Biochemist: Which surface of the target does this nanobody cover? The target is a YARHG domain-containing protein from Hyphomicrobiales.

Target sequence: MTVFRILSASIAAAVTATSLLAAPAALAQDYWSQSCGDLWYRRNAIYAANGYCFKTERALRVFGNNGCRFYVEADVPMSRAERAEIDIIRSVEARKGC

Starting nanobody, numbered sequentially along the chain: QVQLVESGGGLVQPGGSLRLSCAASGFTISDHLVSWVRQAPGEGFEWVSSIFRDGVVNDGDSAKGRFTTSRDDAKNTLYLQMSNLQPEDTGVYYCATGDSDTDDYKFTSWGQGTQVTVSS

This is the structural model for those sequences.
């Protein structure tokens, strides 16, 4: 997982502008080109990596539940970056009619 | 009303056997993936096994070689046959199902649990 430190927050300082944080915009464009199935997979892979215990046949066939720790979605620990990626993916899924 | 009711727990010696039941009402159990989940005292939930709608079973590490999950569609009931029980199998056993994972919440149900205690 590559985490960027883009200060696209719109600062003009040349010194700290060496940080390149363009990933959110690029990721949003990449998500629009992906199928509903790929978006579903990428979103749920984040939950799987953080120990979510899946309840549906589709997810269990893809990810399995070995080693899972959290059976309630709200309890799954996530970083700010992971939550942001999930929110972007869900927004794209909604707009694509998934 | 959708319900899952677990039963069949009890006290057993190491090496012993128990058969747990999970009776479903208010929905058809074979229309869903249904799981056995357990919780030891002071610990989080551990996934034990799941049975797919078509009857295929996926076992967690704790179940492989010792536990058999099955479903009787005529009785709308899920079973967990446990053998060679060990003290680390002690806990409350639940059956659980859901229509969605991390999409919009649609349906999630679990039973009240049945206690299994393995001690010498």
């Amino acid at each position: 997982m590559t985490v960027f430190r883009i200060l696209s927050a719109s600062i003009a300082a040349a010194v700290t502008a060496t940080s390149l944080l363009a990933a959110p915009a690029a990721l949003a464009q990449d998500y629009w080109s992906q199928s509903c199935g790929d978006l579903w997979y990428r979103r749920n892979a984040i939950y799987a990596a953080n120990g979510y215990c899946f309840k549906t046949e589709r997810a269990l066939r893809v990810f399995g539940n070995n080693g899972c720790r959290f059976y309630v979605e709200a309890d799954v620990p996530m970083s700010r970056a992971e939550r942001a990626e999930i929110d972007i993916i869900r927004s794209v899924e909604a707009r694509k009619g998934c | 009303q959708v319900q899952l009711v677990e039963s069949g727990g009890g006290l057993v010696q190491p090496g012993g056997s128990l058969r747990l039941s999970c009776a479903a009402s208010g929905f058809t159990i074979s229309d869903h993936l249904v799981s056995w989940v357990r919780q030891a005292p002071g610990e989080g939930f551990e996934w034990v096994s799941s049975i797919f709608r078509d009857g295929v079973v996926n076992d967690g590490d704790s179940a492989k070689g010792r536990f058999t999950t099955s479903r009787d569609d005529a009785k709308n009931t899920l079973y967990l046959q446990m053998s060679n029980l060990q003290p680390e199998d002690t806990g409350v056993y639940y059956c659980a199902t859901g229509d969605s994972d991390t999409d919009d919440y649609k349906f999630t149900s679990w039973g009240q649990g049945t206690q299994v205690t393995v001690s010498s």

Structural biologist: It covers a helix bearing target Glu57, Leu60 and Arg61, plus neighbouring loops. CDR1 and CDR2 meet the helix, while the framework rests against target Asn65, Asn66 and Tyr71. The structures, and every gain or loss in binding, are computational estimates rather than measurements.

Biochemist: Binder Tyr105, in CDR3, has no stable contact. Does Tyr105Gln do anything to binding at all?

Structural biologist: Yes, it is predicted to strengthen it greatly, and this becomes the current lead. Gln105 hydrogen-bonds to target Arg43 and Asn44 and lies against Tyr47 and Glu73. Its amide, both donor and acceptor, probably suits this polar patch.

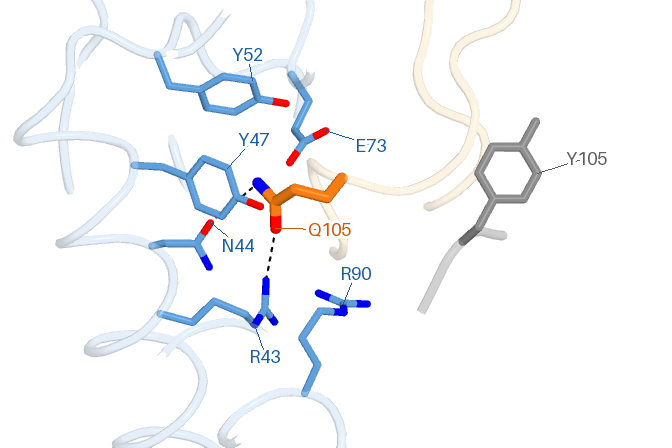
Tyr105Gln near target Arg43, Asn44, Tyr47 and Glu73, with the old binder overlaid on the new pose (old side chain gray, new orange, target blue). Dashes in these pictures mark polar contacts in a single prediction; only those that persist from model to model count as bonds in the text.

Biochemist: Binder Arg53 in CDR2 salt-bridges target Glu57, Ser100 in CDR3 grazes target Thr56, and Gln105 holds that patch. Does Arg53Lys/Ser100Asp/Gln105Tyr bind better?

Structural biologist: No, it is predicted to bind worse. Tyr105 now reaches the patch too, but Lys53 loses the salt bridge and Asp100 puts negative charge beside target Glu57. Either could contribute.

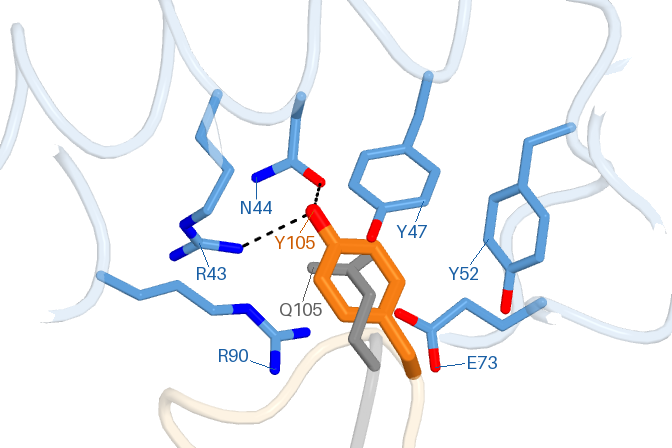
Gln105Tyr with target Arg43, Asn44, Tyr47, Tyr52, Glu73 and Arg90.

Biochemist: Binder Leu33 in CDR1 and Phe52 in CDR2 lean on the helix, Ser50 brushes it, and Asp104 hydrogen-bonds to target Tyr52, Lys55 and Thr56. Does Leu33Val/Ser50Asn/Phe52Thr/Asp104Glu disrupt association?

Structural biologist: Yes, modelled association is severely disrupted. The binder shifts, Thr52 hardly reaches the helix, and Glu104 has no lasting contact. The longer acid may not fit that target loop, though it isn't tested alone.

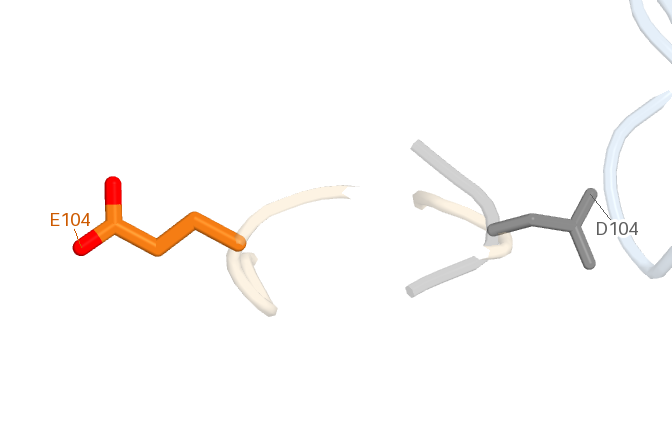
Asp104Glu, with the old binder overlaid on the new pose.

Biochemist: Binder Phe52 touches target Glu57, Leu60 and Arg61. Binder Val56 and Asn58 have no steady partners, and Ser100 only a glancing one. How does Phe52Leu/Val56Thr/Asn58Tyr/Ser100Glu compare with the current lead?

Structural biologist: It is predicted to bind more tightly, and all four edits carry forward. Leu52 keeps the helix contacts, and Tyr58 adds packing against target Leu60. Glu100 meets target Thr56 and hydrogen-bonds to the Glu57 backbone. The added contact plausibly outweighs having like charges close together.

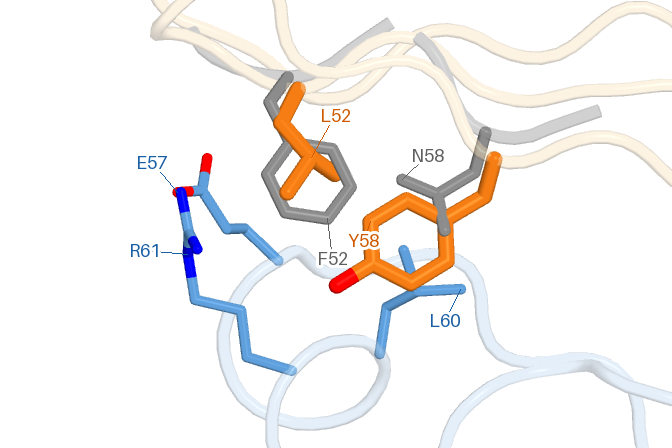
Phe52Leu/Asn58Tyr with target Glu57, Leu60 and Arg61.

Biochemist: Binder Leu52 now covers the helix, while in CDR3 Ala96 touches target Tyr71 and Asp99 skims target Thr56. What is expected of Leu52Asp/Ala96Ile/Asp99His?

Structural biologist: Probably much diminished binding. No reliable pose emerges, so contacts can't explain it, though an acid beside target Glu57 could be unfavorable.

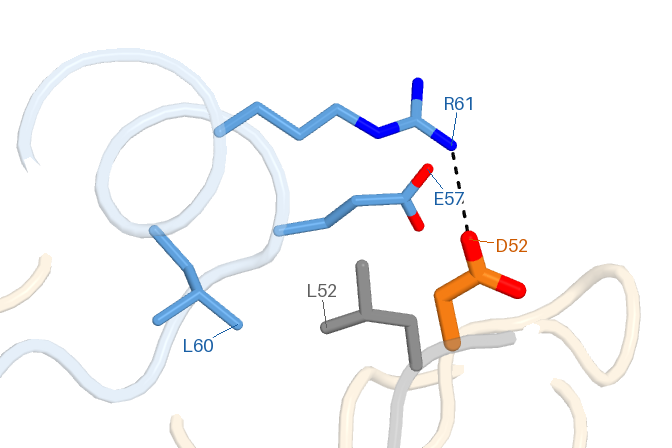
Leu52Asp with target Glu57, Leu60 and Arg61.

Biochemist: Binder Asp54 pairs with target Arg61, and Asp103 with target Arg43 and Arg90. Binder Ser109 has no stable contact. Does Asp54Arg/Asp103Glu/Ser109Glu bring stronger binding?

Structural biologist: No, predicted binding weakens sharply, and the binder can't be placed with confidence. Reversing the charge facing target Arg61 is one possible cause.

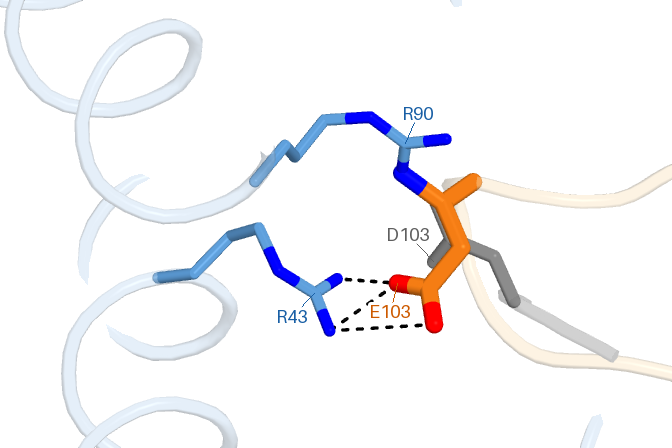
Asp103Glu with target Arg43 and Arg90.

Biochemist: Binder Leu33, Tyr58, Glu100 and Thr108 together cover target Lys55, Thr56, Glu57 and Leu60. Does Leu33Arg/Tyr58Phe/Glu100Asp/Thr108Val affect binding?

Structural biologist: Yes, it greatly weakens computed binding. Arg33 hydrogen-bonds to the target Lys55 backbone, but the binder moves, Asp100 and Val108 largely disengage, and Asp103 loses target Arg43. Accommodating the long arginine may displace CDR3.

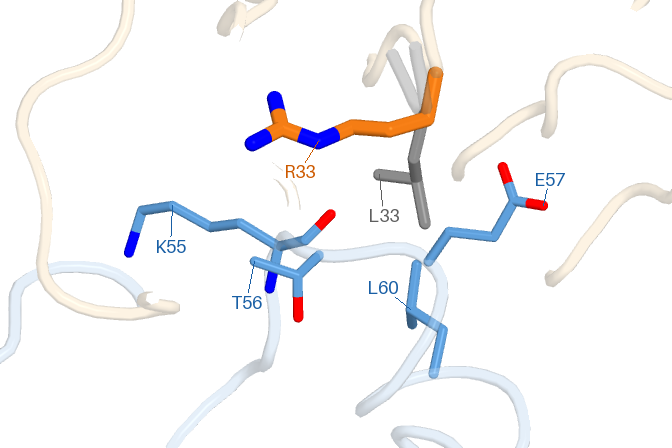
Leu33Arg with target Lys55, Thr56, Glu57 and Leu60.

Biochemist: In the current lead, Gln105 hydrogen-bonds to target Arg43, Asn44 and Arg90. Does Gln105Gly improve binding?

Structural biologist: No, it is predicted to bind far worse. Glycine has no side chain to make those bonds, and the pose changes. This suggests that the glutamine helps anchor the binder.

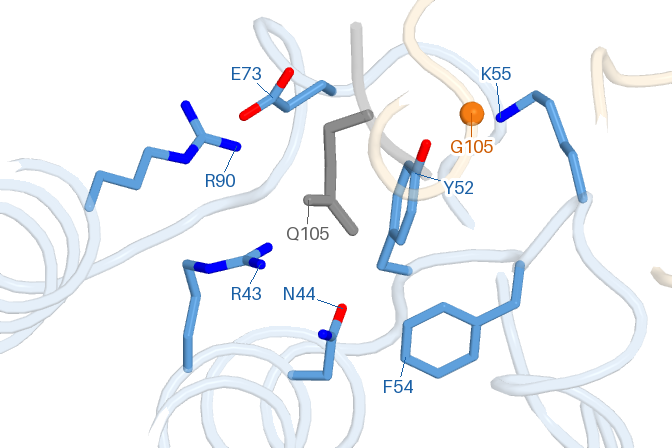
Gln105Gly with target residues including Arg43, Asn44 and Arg90.

Biochemist: Binder Ser35 grazes target Tyr71, Arg53 grips target Glu57, and Ser109 remains unengaged. Does Ser35Gly/Arg53Ile/Ser109Arg disrupt association?

Structural biologist: Yes, severely in the prediction, with no trustworthy pose to inspect. Isoleucine's side chain offers target Glu57 no polar partner, which may contribute.

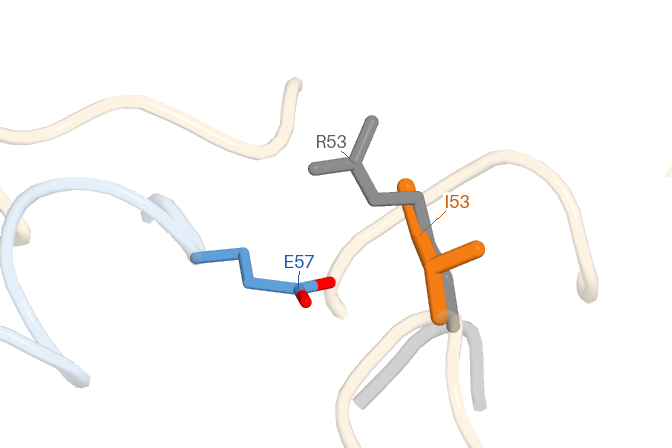
Arg53Ile near target Glu57, with the variant overlaid on the earlier pose.

Biochemist: Binder Leu52 and Tyr58 share target Leu60, and Asp54 pairs with target Arg61. How does Leu52Val/Asp54Gly/Tyr58His compare with the current lead?

Structural biologist: It binds more weakly in the model. His58 still touches target Leu60, but Val52 reaches only Glu57 and the Arg61 salt bridge disappears. Thinner coverage of the helix is the likely cost.

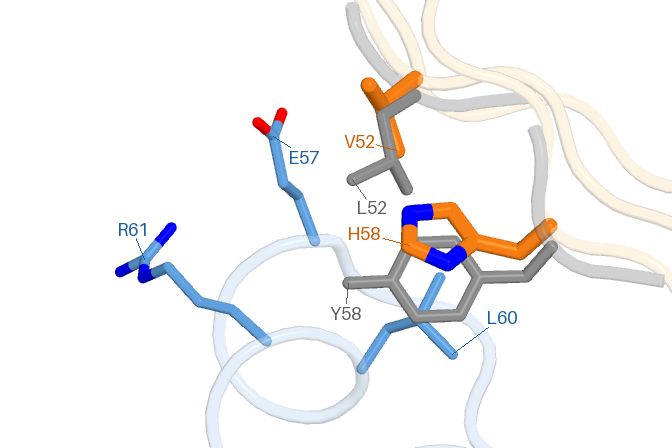
Leu52Val/Tyr58His with target Glu57, Leu60 and Arg61.

Biochemist: Binder Gly98, in CDR3, just brushes target Lys55. What should we expect from Gly98Pro?

Structural biologist: Probably diminished binding. Pro98 settles against target Lys55 and Thr56, but the binder shifts and its Leu33 loses target Lys55 and Leu60. The rigid ring seems to gain contact at Leu33's expense.

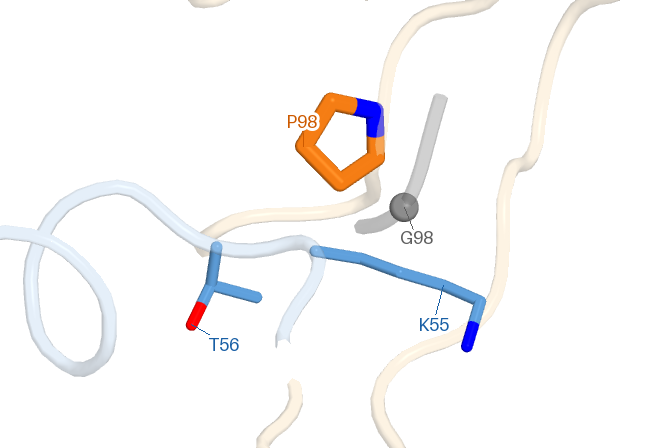
Gly98Pro with target Lys55 and Thr56.

Biochemist: Binder Leu33 spans target Lys55, Thr56, Glu57 and Leu60, Ser35 skims target Tyr71, and Thr108 meets target Lys55. Does Leu33Val/Ser35Arg/Thr108Asp bring stronger binding?

Structural biologist: No, predicted binding weakens. Arg35 hydrogen-bonds to target Tyr71 in a shifted pose, but Val33 retains only target Glu57 and Asp108 disengages. The lost packing may outweigh the new bond.

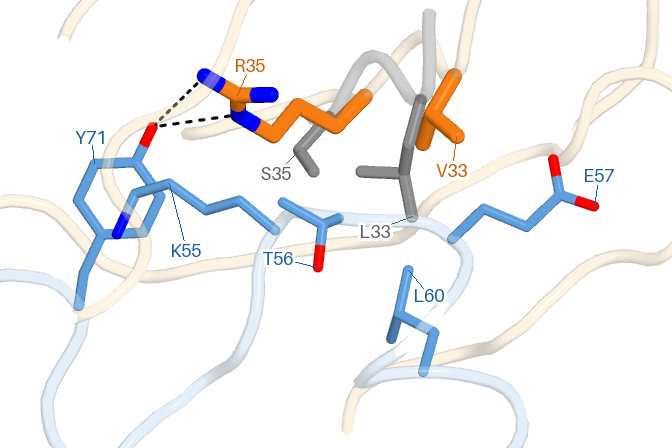
Leu33Val/Ser35Arg with target Lys55, Thr56, Glu57, Leu60 and Tyr71.

Biochemist: Binder Asp104 hydrogen-bonds to target Tyr52 and Thr56, and to the backbone of Lys55 and Thr56. Does Asp104Gln change anything?

Structural biologist: Yes, computed binding falls steeply. Gln104 finds no stable partner, and as the binder moves, Asp103 loses target Arg90 and Gln105 loses target Arg43. Since glutamate also disengages here, the loop probably needs aspartate's short reach, with charge alone insufficient.

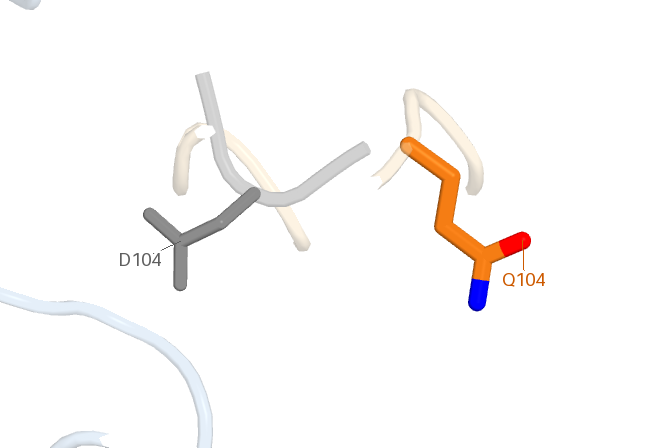
Asp104Gln, with the old binder overlaid on the new pose.

Biochemist: Binder Leu33 lies across the helix and adjoining loop, Arg53 salt-bridges target Glu57, and Gly98 grazes target Lys55. Does Leu33Ser/Arg53Ser/Gly98Pro bind better?

Structural biologist: Yes, predicted binding goes up, making this the current lead. Ser33 hydrogen-bonds to the target Lys55 backbone, Ser53 hydrogen-bonds to target Glu57, and Pro98 rests on target Lys55 and Thr56. Proline alone is unfavorable, so context matters: perhaps the smaller Ser33 leaves it room.

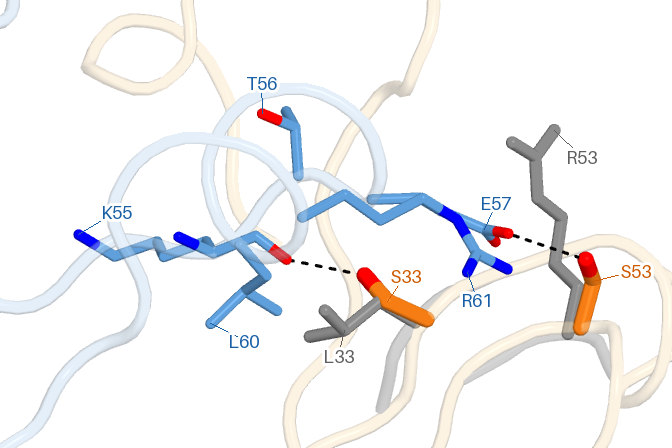
Leu33Ser/Arg53Ser with target Lys55, Thr56, Glu57, Leu60 and Arg61.

Biochemist: Binder Leu52 and Tyr58 sit on the helix, and Asp103 bridges target Arg43 and Arg90. Does Leu52Phe/Tyr58Phe/Asp103Glu disrupt association?

Structural biologist: Yes, modelled association suffers greatly. Both phenylalanines maintain helix contact, but Glu103 trades target Arg90 for a hydrogen bond to Trp40, and Ser33 loses its bond to target Lys55. The longer acid may unsettle the fit, although the edits aren't separated.

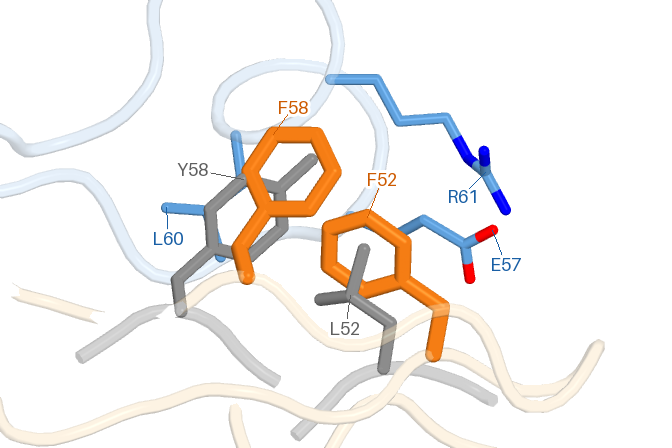
Leu52Phe/Tyr58Phe with target Glu57, Leu60 and Arg61.

Biochemist: Binder Leu52 touches target Arg61, which the binder's own Thr56 just brushes. Gln105 bonds to target Asn44 and Arg90, and Thr108 meets target Lys55. How does Leu52Lys/Thr56Val/Gln105Glu/Thr108Val compare?

Structural biologist: It is predicted to bind far more weakly than the current lead. Lys52 brings positive charge near target Arg61, Glu105 moves to the target Lys55 loop, and binder Asp54 and Asp103 lose their former salt bridges. The new charges probably upset the existing pairings.

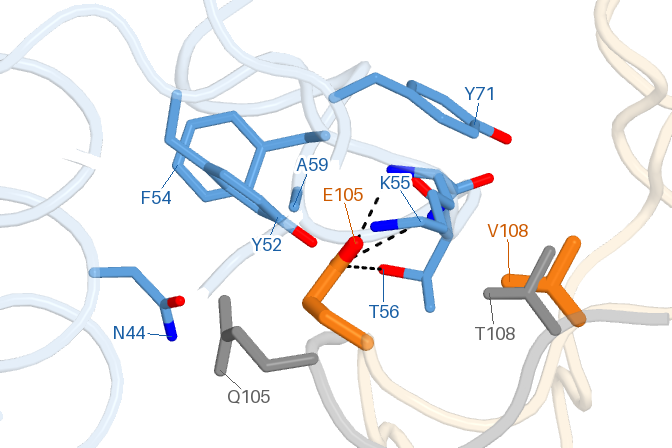
Gln105Glu/Thr108Val with target residues including Asn44, Tyr52, Lys55 and Thr56.

Biochemist: Binder Ser35 and Thr102 lightly touch target Tyr71 and Thr56 respectively, while Asp54 and Asp103 pair with target arginines. What is expected of Ser35Pro/Asp54Ser/Thr102Ile/Asp103Asn?

Structural biologist: Probably much diminished binding. Without a dependable pose the cause is uncertain, but both acids are gone, and proline could distort the binder's strand.

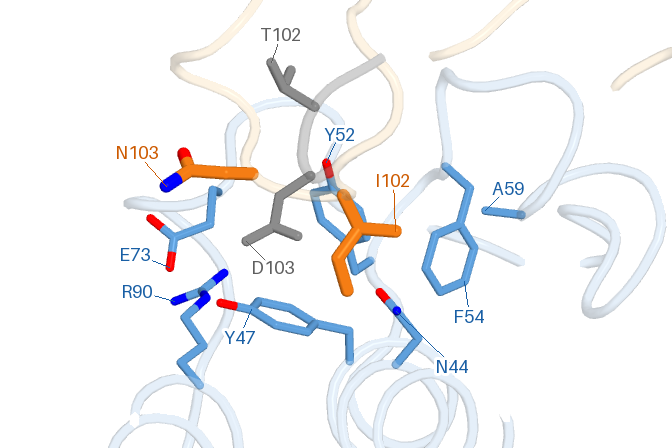
Asp103Asn/Thr102Ile near target Asn44, Tyr47, Tyr52 and Arg90, with the variant overlaid on the earlier pose.

Biochemist: Which design is best overall?

Structural biologist: The one combining Tyr105Gln, Phe52Leu/Val56Thr/Asn58Tyr/Ser100Glu and Leu33Ser/Arg53Ser/Gly98Pro. It is predicted to bind far better than the start, with a confidently modelled interface.

Final sequence: QVQLVESGGGLVQPGGSLRLSCAASGFTISDHSVSWVRQAPGEGFEWVSSILSDGTVYDGDSAKGRFTTSRDDAKNTLYLQMSNLQPEDTGVYYCATPDEDTDDQKFTSWGQGTQVTVSS

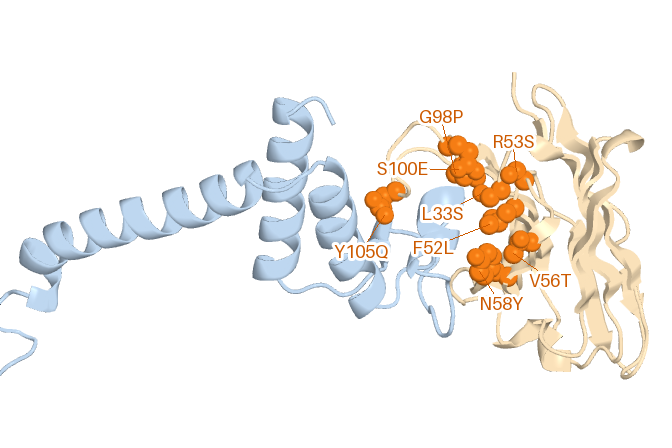
The final complex, target pale blue and binder pale orange, with side chains that differ from the start as orange spheres.

Biochemist: So what does this target want from a binder?

Structural biologist: The predictions favor a precisely fitted, polar CDR3. Single edits give the clearest support to Asp104, a short acid against the target Lys55 and Thr56 backbone, and Gln105, an amide reaching target Asn44 and Arg90.

Grouped edits suggest keeping binder Asp103 opposite target Arg43 and Arg90, Asp54 opposite target Arg61, and hydrophobic bulk such as Leu52 and Tyr58 over target Leu60. Pro98 is favored alongside small, polar Ser33 and Ser53, but not alone. Framework Val37, Phe45, Trp47 and Trp110 cover the target loop around Tyr71, though no trial varies them.

The predictions argue against lengthening binder Asp104 or removing the side chain at 105. Less certainly, they argue against replacing Asp54 or Asp103, or putting a charged or small residue at binder position 52.